# Variants of an antibody Fv against N(4)-acetylcytidine amidohydrolase

The target was a bacterial N(4)-acetylcytidine amidohydrolase.

Target sequence: MSQSEITFFQRFEADILLGKKTITIRDESEKDYVPNSVVQVSTYEEGRWFCELKIQSVNAIKFSELSDFHATQENMTLSELKDIIQDIYPNIEKLYVISYEFIG

Starting Fv, numbered sequentially along each chain: VH: EVQLVESGGGLVQPGGSLRLSCAASGFTFRRNFMNWVRQAPGKGLEWVGEIEPRVLGLTTHYAESVKGRFTISRDDSKNSLYLQMNSLKTEDTAVYYCARLETRKENHKMKYLGFDPWGQGTTVTVSS VL: DIVMTQTPLSLSVTPGQPASISCKSSQSLLSDFGNTQLNWVLQKPGQSPQRLIYEASSRASGVPDRFSGSGSGTDFTLKISRVEAEDVGVYYCMQSLELYTFGQGTKLEIK

Structure prediction before any mutation:
Amino acid sequence: MSQSEITFFQRFEADILLGKKTITIRDESEKDYVPNSVVQVSTYEEGRWFCELKIQSVNAIKFSELSDFHATQENMTLSELKDIIQDIYPNIEKLYVISYEFIG
Amino acid sequence: EVQLVESGGGLVQPGGSLRLSCAASGFTFRRNFMNWVRQAPGKGLEWVGEIEPRVLGLTTHYAESVKGRFTISRDDSKNSLYLQMNSLKTEDTAVYYCARLETRKENHKMKYLGFDPWGQGTTVTVSS
Amino acid sequence: DIVMTQTPLSLSVTPGQPASISCKSSQSLLSDFGNTQLNWVLQKPGQSPQRLIYEASSRASGVPDRFSGSGSGTDFTLKISRVEAEDVGVYYCMQSLELYTFGQGTKLEIK
Repeated sequence: MSQSEITFFQRFEADILLGKKTITIRDESEKDYVPNSVVQVSTYEEGRWFCELKIQSVNAIKFSELSDFHATQENMTLSELKDIIQDIYPNIEKLYVISYEFIG
Repeated sequence: EVQLVESGGGLVQPGGSLRLSCAASGFTFRRNFMNWVRQAPGKGLEWVGEIEPRVLGLTTHYAESVKGRFTISRDDSKNSLYLQMNSLKTEDTAVYYCARLETRKENHKMKYLGFDPWGQGTTVTVSS
Repeated sequence: DIVMTQTPLSLSVTPGQPASISCKSSQSLLSDFGNTQLNWVLQKPGQSPQRLIYEASSRASGVPDRFSGSGSGTDFTLKISRVEAEDVGVYYCMQSLELYTFGQGTKLEIK
């Protein structure tokens, strides 16, 4: 599957544009981004395009391996991040950390 | 089943305050946008305000007619939605409904499926 | 603010006959996702409102197939192919593109 688009919750837009949020955490359905490819970014809620990102890496991680680094990227505590991920992906064990760079 | 039950309505004088509650059951309350809609006697429906789920930032939005006077909040641990109404006016007299905005994730985007369910409503009367 | 205008405001129909309600918006309801953010809601006498149609033409679960929605852009129609006694009530269109706005309502009565 070609992965040339990605959505983010609107609350993350400012941090992405400032280069403060450089990762996103997804399940298996969104694991197929290609390093060095450029993706078109829109808001999850409204579909409004707001930038392009260059994908740097896609790495599998266990839910148990989530750390303060991941939580800081999401502007929350680690406990809060784990709660929200379980809310989005009930009983998930394997996640994918997608690293990227804001390019325009 | 999926259910919303409003409470807290009553008679209040102009300038007064009242707090409405909406108890949710049968669905994952914390993941849903929640709304208040009102209906003045003999009139149509008027949207009052919305609160986002926690994952999206808990942002609230209000109709211009109530902005600055009404505050929407939620307590996900109690599956409850609240409407704090201050500086009440006679024009605020209405039946107040809570409603869930049903959404679905499709192709990694959010789809909006309208309000379902609605509660049975609670009556607020603002009168001298 | 998006203004929603319904016509007619009142409709009296013989059972078994069709009914049609028009709703116009002051601007296009086409979202950036490419779907149309127009909803139809029914409030039966003495009851809470209930969802009928979302995305202009999608029937909600449990809504009979005699109800159909159509339209795009700014012009929308709700049709009832054969009105039944249980269909009485007030029908509202509602835009959901920029927050929410209801039309004035159309009261459907049986003649």

All structures and binding effects described here were predicted by computer, and none was measured in a laboratory.

Variant 1. VH R54N was paired with VL F33R. VH Arg54 only grazed target Glu80, Asp83 and Ile84, while VL Phe33 lay against the target's Glu45–Gly47 loop. What the pair did, basically, was sharply reduce predicted binding relative to the starting baseline. No reliable bound structure emerged, so the loss could not be traced to either substitution.

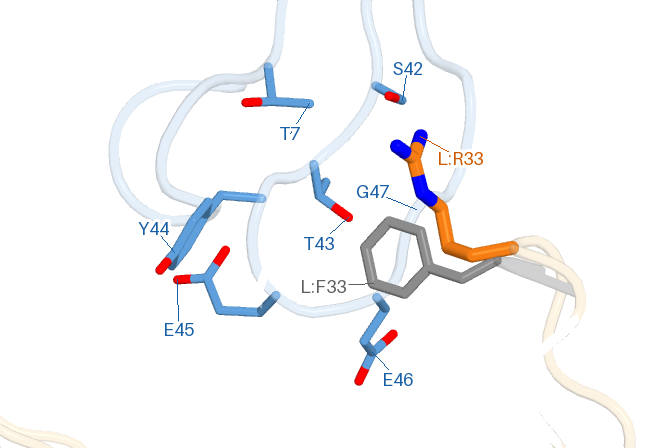
VL F33R overlaid on the baseline pose near target Glu45–Gly47, with the old side chain gray, the new one orange and target residues blue. The close-ups each come from a single predicted structure, whose polar contacts are dashed; the discussion ignores those that don't recur across predictions.

Variant 2. VH R54W and V55Q changed neighboring positions in CDR-H2. Beside the lightly engaged VH Arg54, VH Val55 nestled against target Phe9, Ile84 and Ile88, and its backbone hydrogen-bonded to target Arg11. Binding-wise, the variant was predicted to be severely impaired. Its placement was uncertain, but polar glutamine may have suited that hydrophobic patch poorly, and tryptophan may have been hard to accommodate.

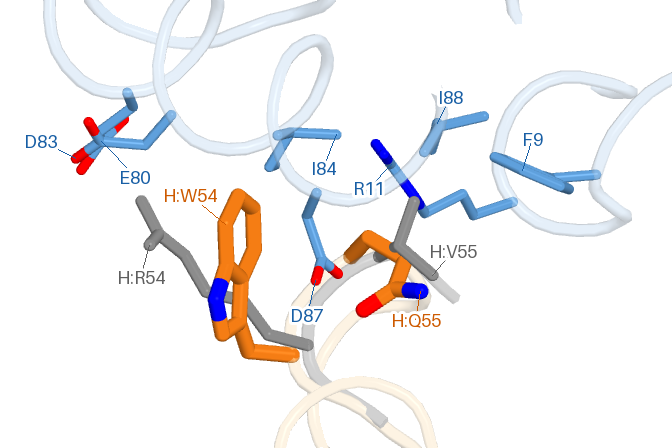
VH R54W and V55Q overlaid on the baseline pose, with target Phe9, Arg11, Ile84 and Ile88.

Variant 3. VH R30N replaced a CDR-H1 arginine that rested against Asp87, on a target helix, and formed a salt bridge with it. In this mutant, modelled target binding was greatly diminished. The Fv could not be placed reliably. Asparagine is shorter and uncharged, so losing the salt bridge was the likely cause.

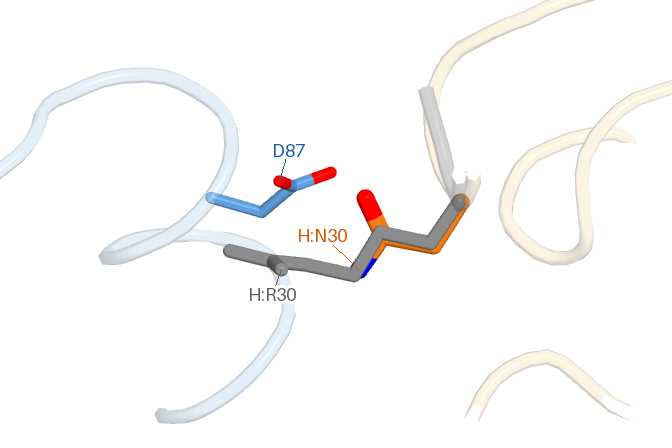
VH R30N overlaid on the baseline pose beside target Asp87.

Variant 4. VH Y112M replaced a CDR-H3 tyrosine that leaned on target Glu45 and hydrogen-bonded to its backbone. After this substitution, the predicted affinity was higher, and the variant became the baseline. VH Met112 made no lasting contact with the target, so the contacts did not explain the gain.

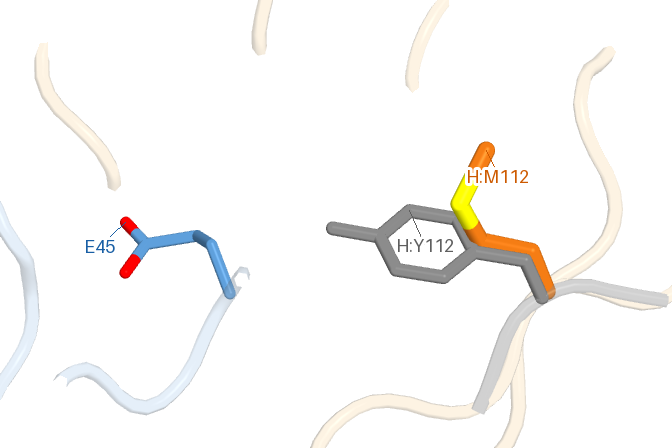
VH Y112M beside target Glu45.

Variant 5. VH H108E came with VL F33R. VH His108 sat against target Glu30 and hydrogen-bonded through its backbone to target Thr7, while VL Phe33 covered the target's Glu45–Gly47 loop. What these substitutions did was cut computed binding drastically. There was no dependable structure to inspect. A glutamate near target Glu30 could have been repelled, although losing the aromatic ring might also have mattered.

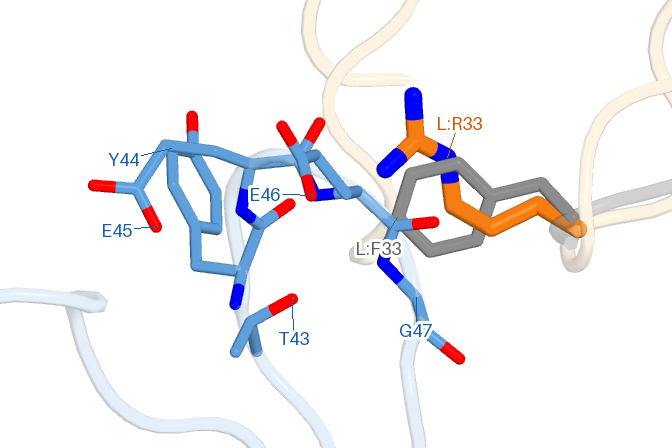
VL F33R overlaid on the baseline pose along target Thr43–Gly47.

Variant 6. VH M110Q was combined with VL F33Y. VH Met110 lay against target Tyr44 and Glu45 and shared a backbone-to-backbone hydrogen bond with the former, next to the stretch covered by VL Phe33. In binding terms, the variant was modelled as badly impaired. No trustworthy pose was found. Both substitutions added polar groups, which may have been costly to bury against this loop.

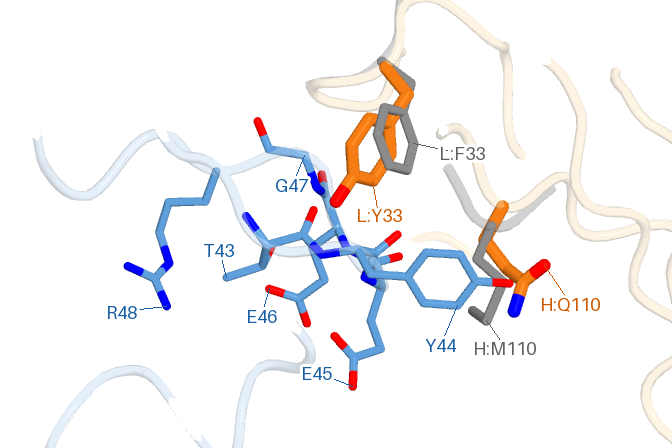
VH M110Q and VL F33Y overlaid on the baseline pose along target Thr43–Arg48.

Variant 7. VH H108G and VL F33Y removed the side chain touching target Glu30 and added a hydroxyl to the ring on target Glu45–Gly47. The mutant's predicted binding was much diminished. Its bound arrangement remained unresolved. Glycine may have loosened CDR-H3, or the hydroxyl may have fitted poorly.

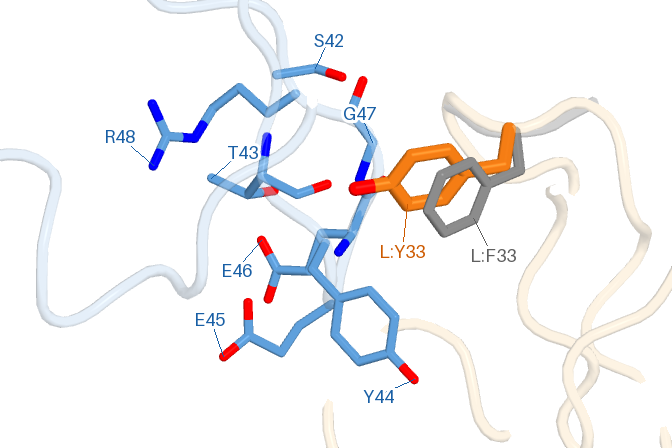
VL F33Y overlaid on the baseline pose along target Ser42–Arg48.

Variant 8. VH H108K, alone, replaced the histidine that contacted target Thr7 and Glu30. After the substitution, the computed affinity was far lower. Yet VH Lys108 kept both contacts and added hydrogen bonds to target Gln3, Tyr33 and the backbone of Glu5. These contacts did not account for the drop, though confining a flexible, charged side chain may have cost more than the bonds returned.

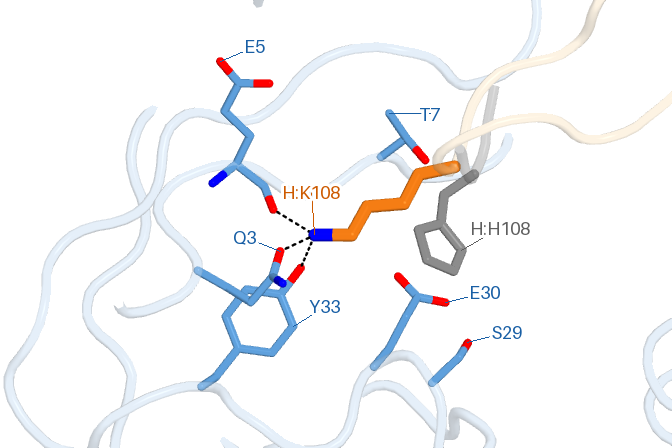
VH H108K among target Gln3, Glu5, Thr7, Glu30 and Tyr33.

Variant 9. VH K105F put an aromatic ring in place of a CDR-H3 lysine that only brushed target Tyr44. What it did, basically, was reduce predicted binding steeply. No reliable complex was obtained, and so faint an original contact offered little explanation. The lysine's charge may have helped near this acidic surface, or the ring may have disturbed CDR-H3.

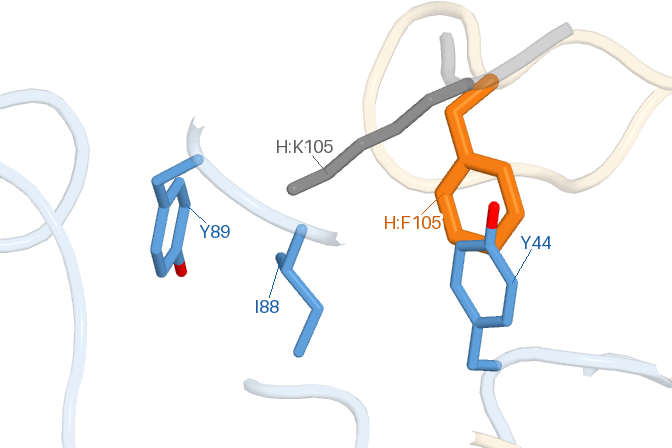
VH K105F overlaid on the baseline pose near target Tyr44, Ile88 and Tyr89.

Variant 10. VH V55Y and M110V altered the valine on target Phe9, Ile84 and Ile88 and the methionine on target Tyr44 and Glu45. Binding-wise, the variant was heavily impaired in the prediction. Its geometry was too uncertain to assign contacts. Tyrosine could have crowded the hydrophobic patch, while a short, branched valine might have lacked methionine's reach.

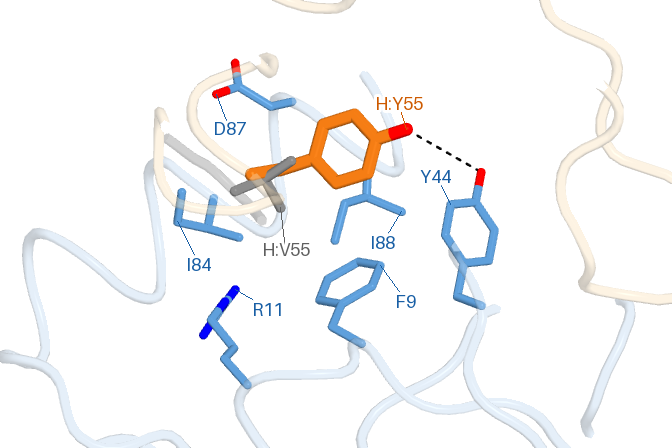
VH V55Y with target Phe9, Arg11, Ile84 and Ile88.

Variant 11. VH K105F was joined by VL F33L, changing the lysine at the edge of target Tyr44 and the ring on target Glu45–Gly47. For this mutant, expected binding was strongly diminished. It had no dependable pose either. Because VH K105F had caused a large loss alone, the result said little about leucine, except that it provided no rescue.

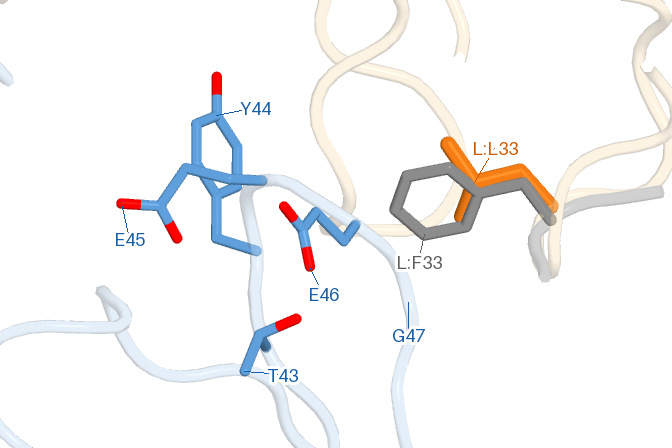
VL F33L overlaid on the baseline pose along target Thr43–Gly47.

Variant 12. VH R31D and R54N replaced two arginines, the first hydrogen-bonded to the backbone of target Asp87 and the second just reaching target Ile84. After these substitutions, the predicted affinity was much lower. The complex could not be modelled with confidence. Removing two positive charges and adding a negative one probably suited the target's acidic helix poorly.

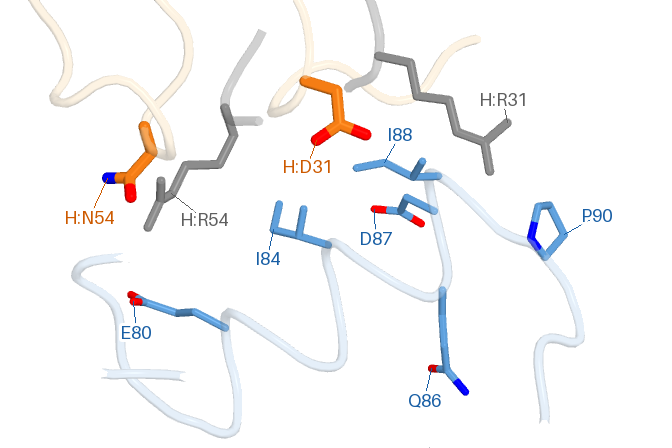
VH R31D and R54N near target Glu80, Ile84 and Asp87.

Variant 13. VH L56M accompanied VH H108K. VH Leu56 rested on target Phe9 and Glu45, and VH His108 contacted target Thr7 and Glu30. What the combination did was reduce modelled binding. VH Met56 kept the leucine's contacts and also reached target Tyr44. VH Lys108 hydrogen-bonded to target Glu5, Thr7 and Tyr33 but no longer lay against Glu30. The loss was milder than with VH H108K alone, suggesting that methionine partly compensated.

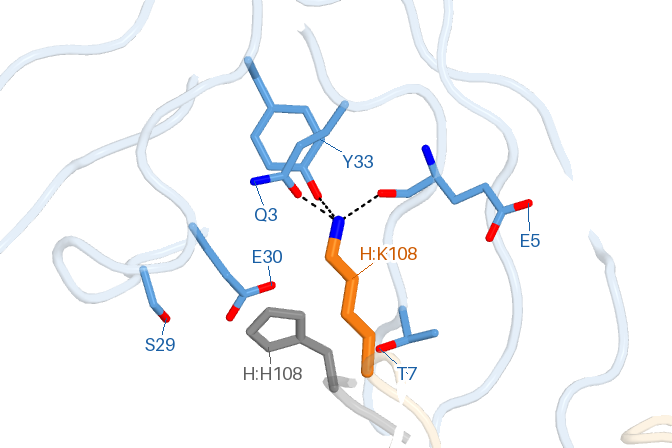
VH H108K with target Glu5, Thr7, Glu30 and Tyr33.

Variant 14. VH L56M was paired with VL S31N. The leucine touched target Phe9 and Glu45, whereas the serine had no persistent target contact. Binding-wise, the variant was predicted to be improved, and both substitutions entered the baseline. VH Met56 again added target Tyr44, and VL Asn31 grazed target Glu46. Nearby, VL Asp32 gained a backbone-to-backbone hydrogen bond with target Glu46, and VL Phe33 traded target Glu45 for Tyr44. Closer packing around that tyrosine and a small adjustment of CDR-L1 may both have contributed.

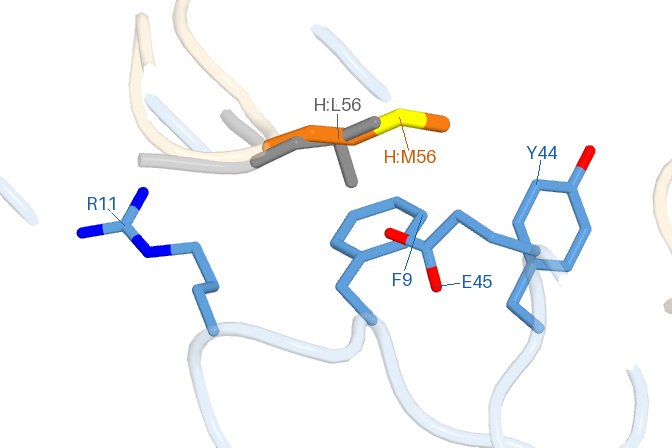
VH L56M with target Phe9, Tyr44 and Glu45.

Variant 15. VH K109V came with VL D32H. VH Lys109 formed a salt bridge with target Glu5, while VL Asp32 bonded to the backbone of target Glu46 and lay against Gly47 and Arg48. The mutant's computed binding was diminished. VH Val109 only skimmed target Thr7 and Tyr44, and VL His32 touched target Glu46–Arg48 without the backbone bond. Losing either polar interaction could have been responsible.

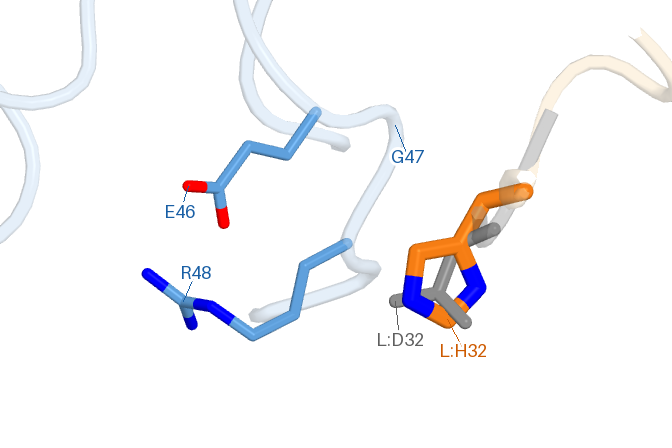
VL D32H beside target Glu46, Gly47 and Arg48.

Variant 16. VL D32G removed the side chain resting on target Gly47 and Arg48, at a position whose backbone bonded to target Glu46. After this substitution, the predicted affinity was higher, and the variant became the baseline. VL Gly32 gave up the packing but retained the hydrogen bond. Glycine may have eased the backbone geometry, or helped by removing a negative charge near target Glu45 and Glu46.

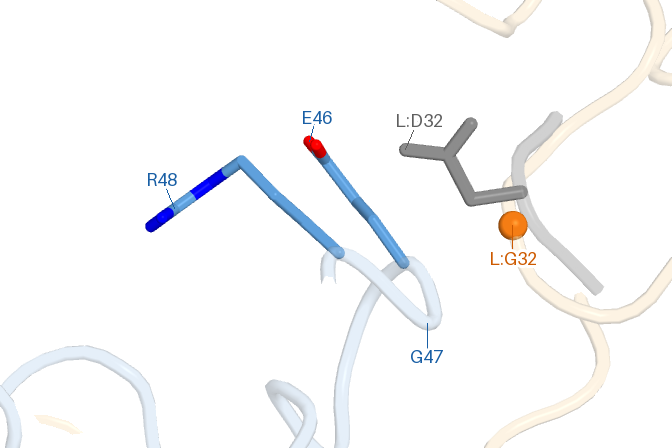
VL D32G beside target Glu46, Gly47 and Arg48.

Variant 16 was the best design overall. It carried VH L56M and Y112M with VL S31N and D32G, had a confidently modelled interface, and ranked far above the start in predicted binding.

Final Fv: VH: EVQLVESGGGLVQPGGSLRLSCAASGFTFRRNFMNWVRQAPGKGLEWVGEIEPRVMGLTTHYAESVKGRFTISRDDSKNSLYLQMNSLKTEDTAVYYCARLETRKENHKMKMLGFDPWGQGTTVTVSS VL: DIVMTQTPLSLSVTPGQPASISCKSSQSLLNGFGNTQLNWVLQKPGQSPQRLIYEASSRASGVPDRFSGSGSGTDFTLKISRVEAEDVGVYYCMQSLELYTFGQGTKLEIK

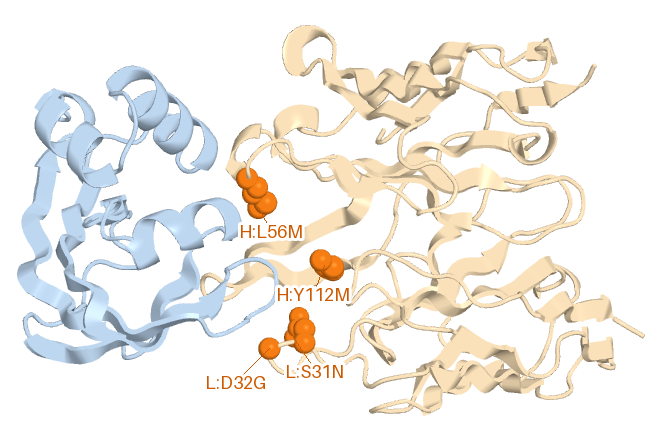
The final complex, with the target pale blue, the Fv pale orange and the side chains that differ from the start as orange spheres.

The predictions favored positive side chains facing the target's acidic residues. In the final model, VH Arg30 and Arg54 formed salt bridges with target Asp87, VH Arg31 bonded to its backbone, and VH Lys109 paired with target Glu5. Of these, only VH Arg30 was tested alone.

They also favored nonpolar packing: a compact valine at VH 55 against target Phe9 and Ile88, flexible methionines at VH 56 and 110 around target Tyr44, and phenylalanine at VL 33 along the same target loop. These positions were changed only in pairs, so their individual requirements remained less certain. Backbone hydrogen bonds tied VH Val55, His108 and Met110 to target Arg11, Thr7 and Tyr44, respectively, and VL Gly32 to target Glu46.

The clearest things to avoid, by these predictions, were asparagine at VH 30, phenylalanine at VH 105 and lysine at VH 108. Paired substitutions also argued against adding negative charge near the acidic patches or polar groups at the packing positions. Extra contacts were no guarantee of better predicted binding: methionine at VH 112 and glycine at VL 32 were each favored while touching less of the target.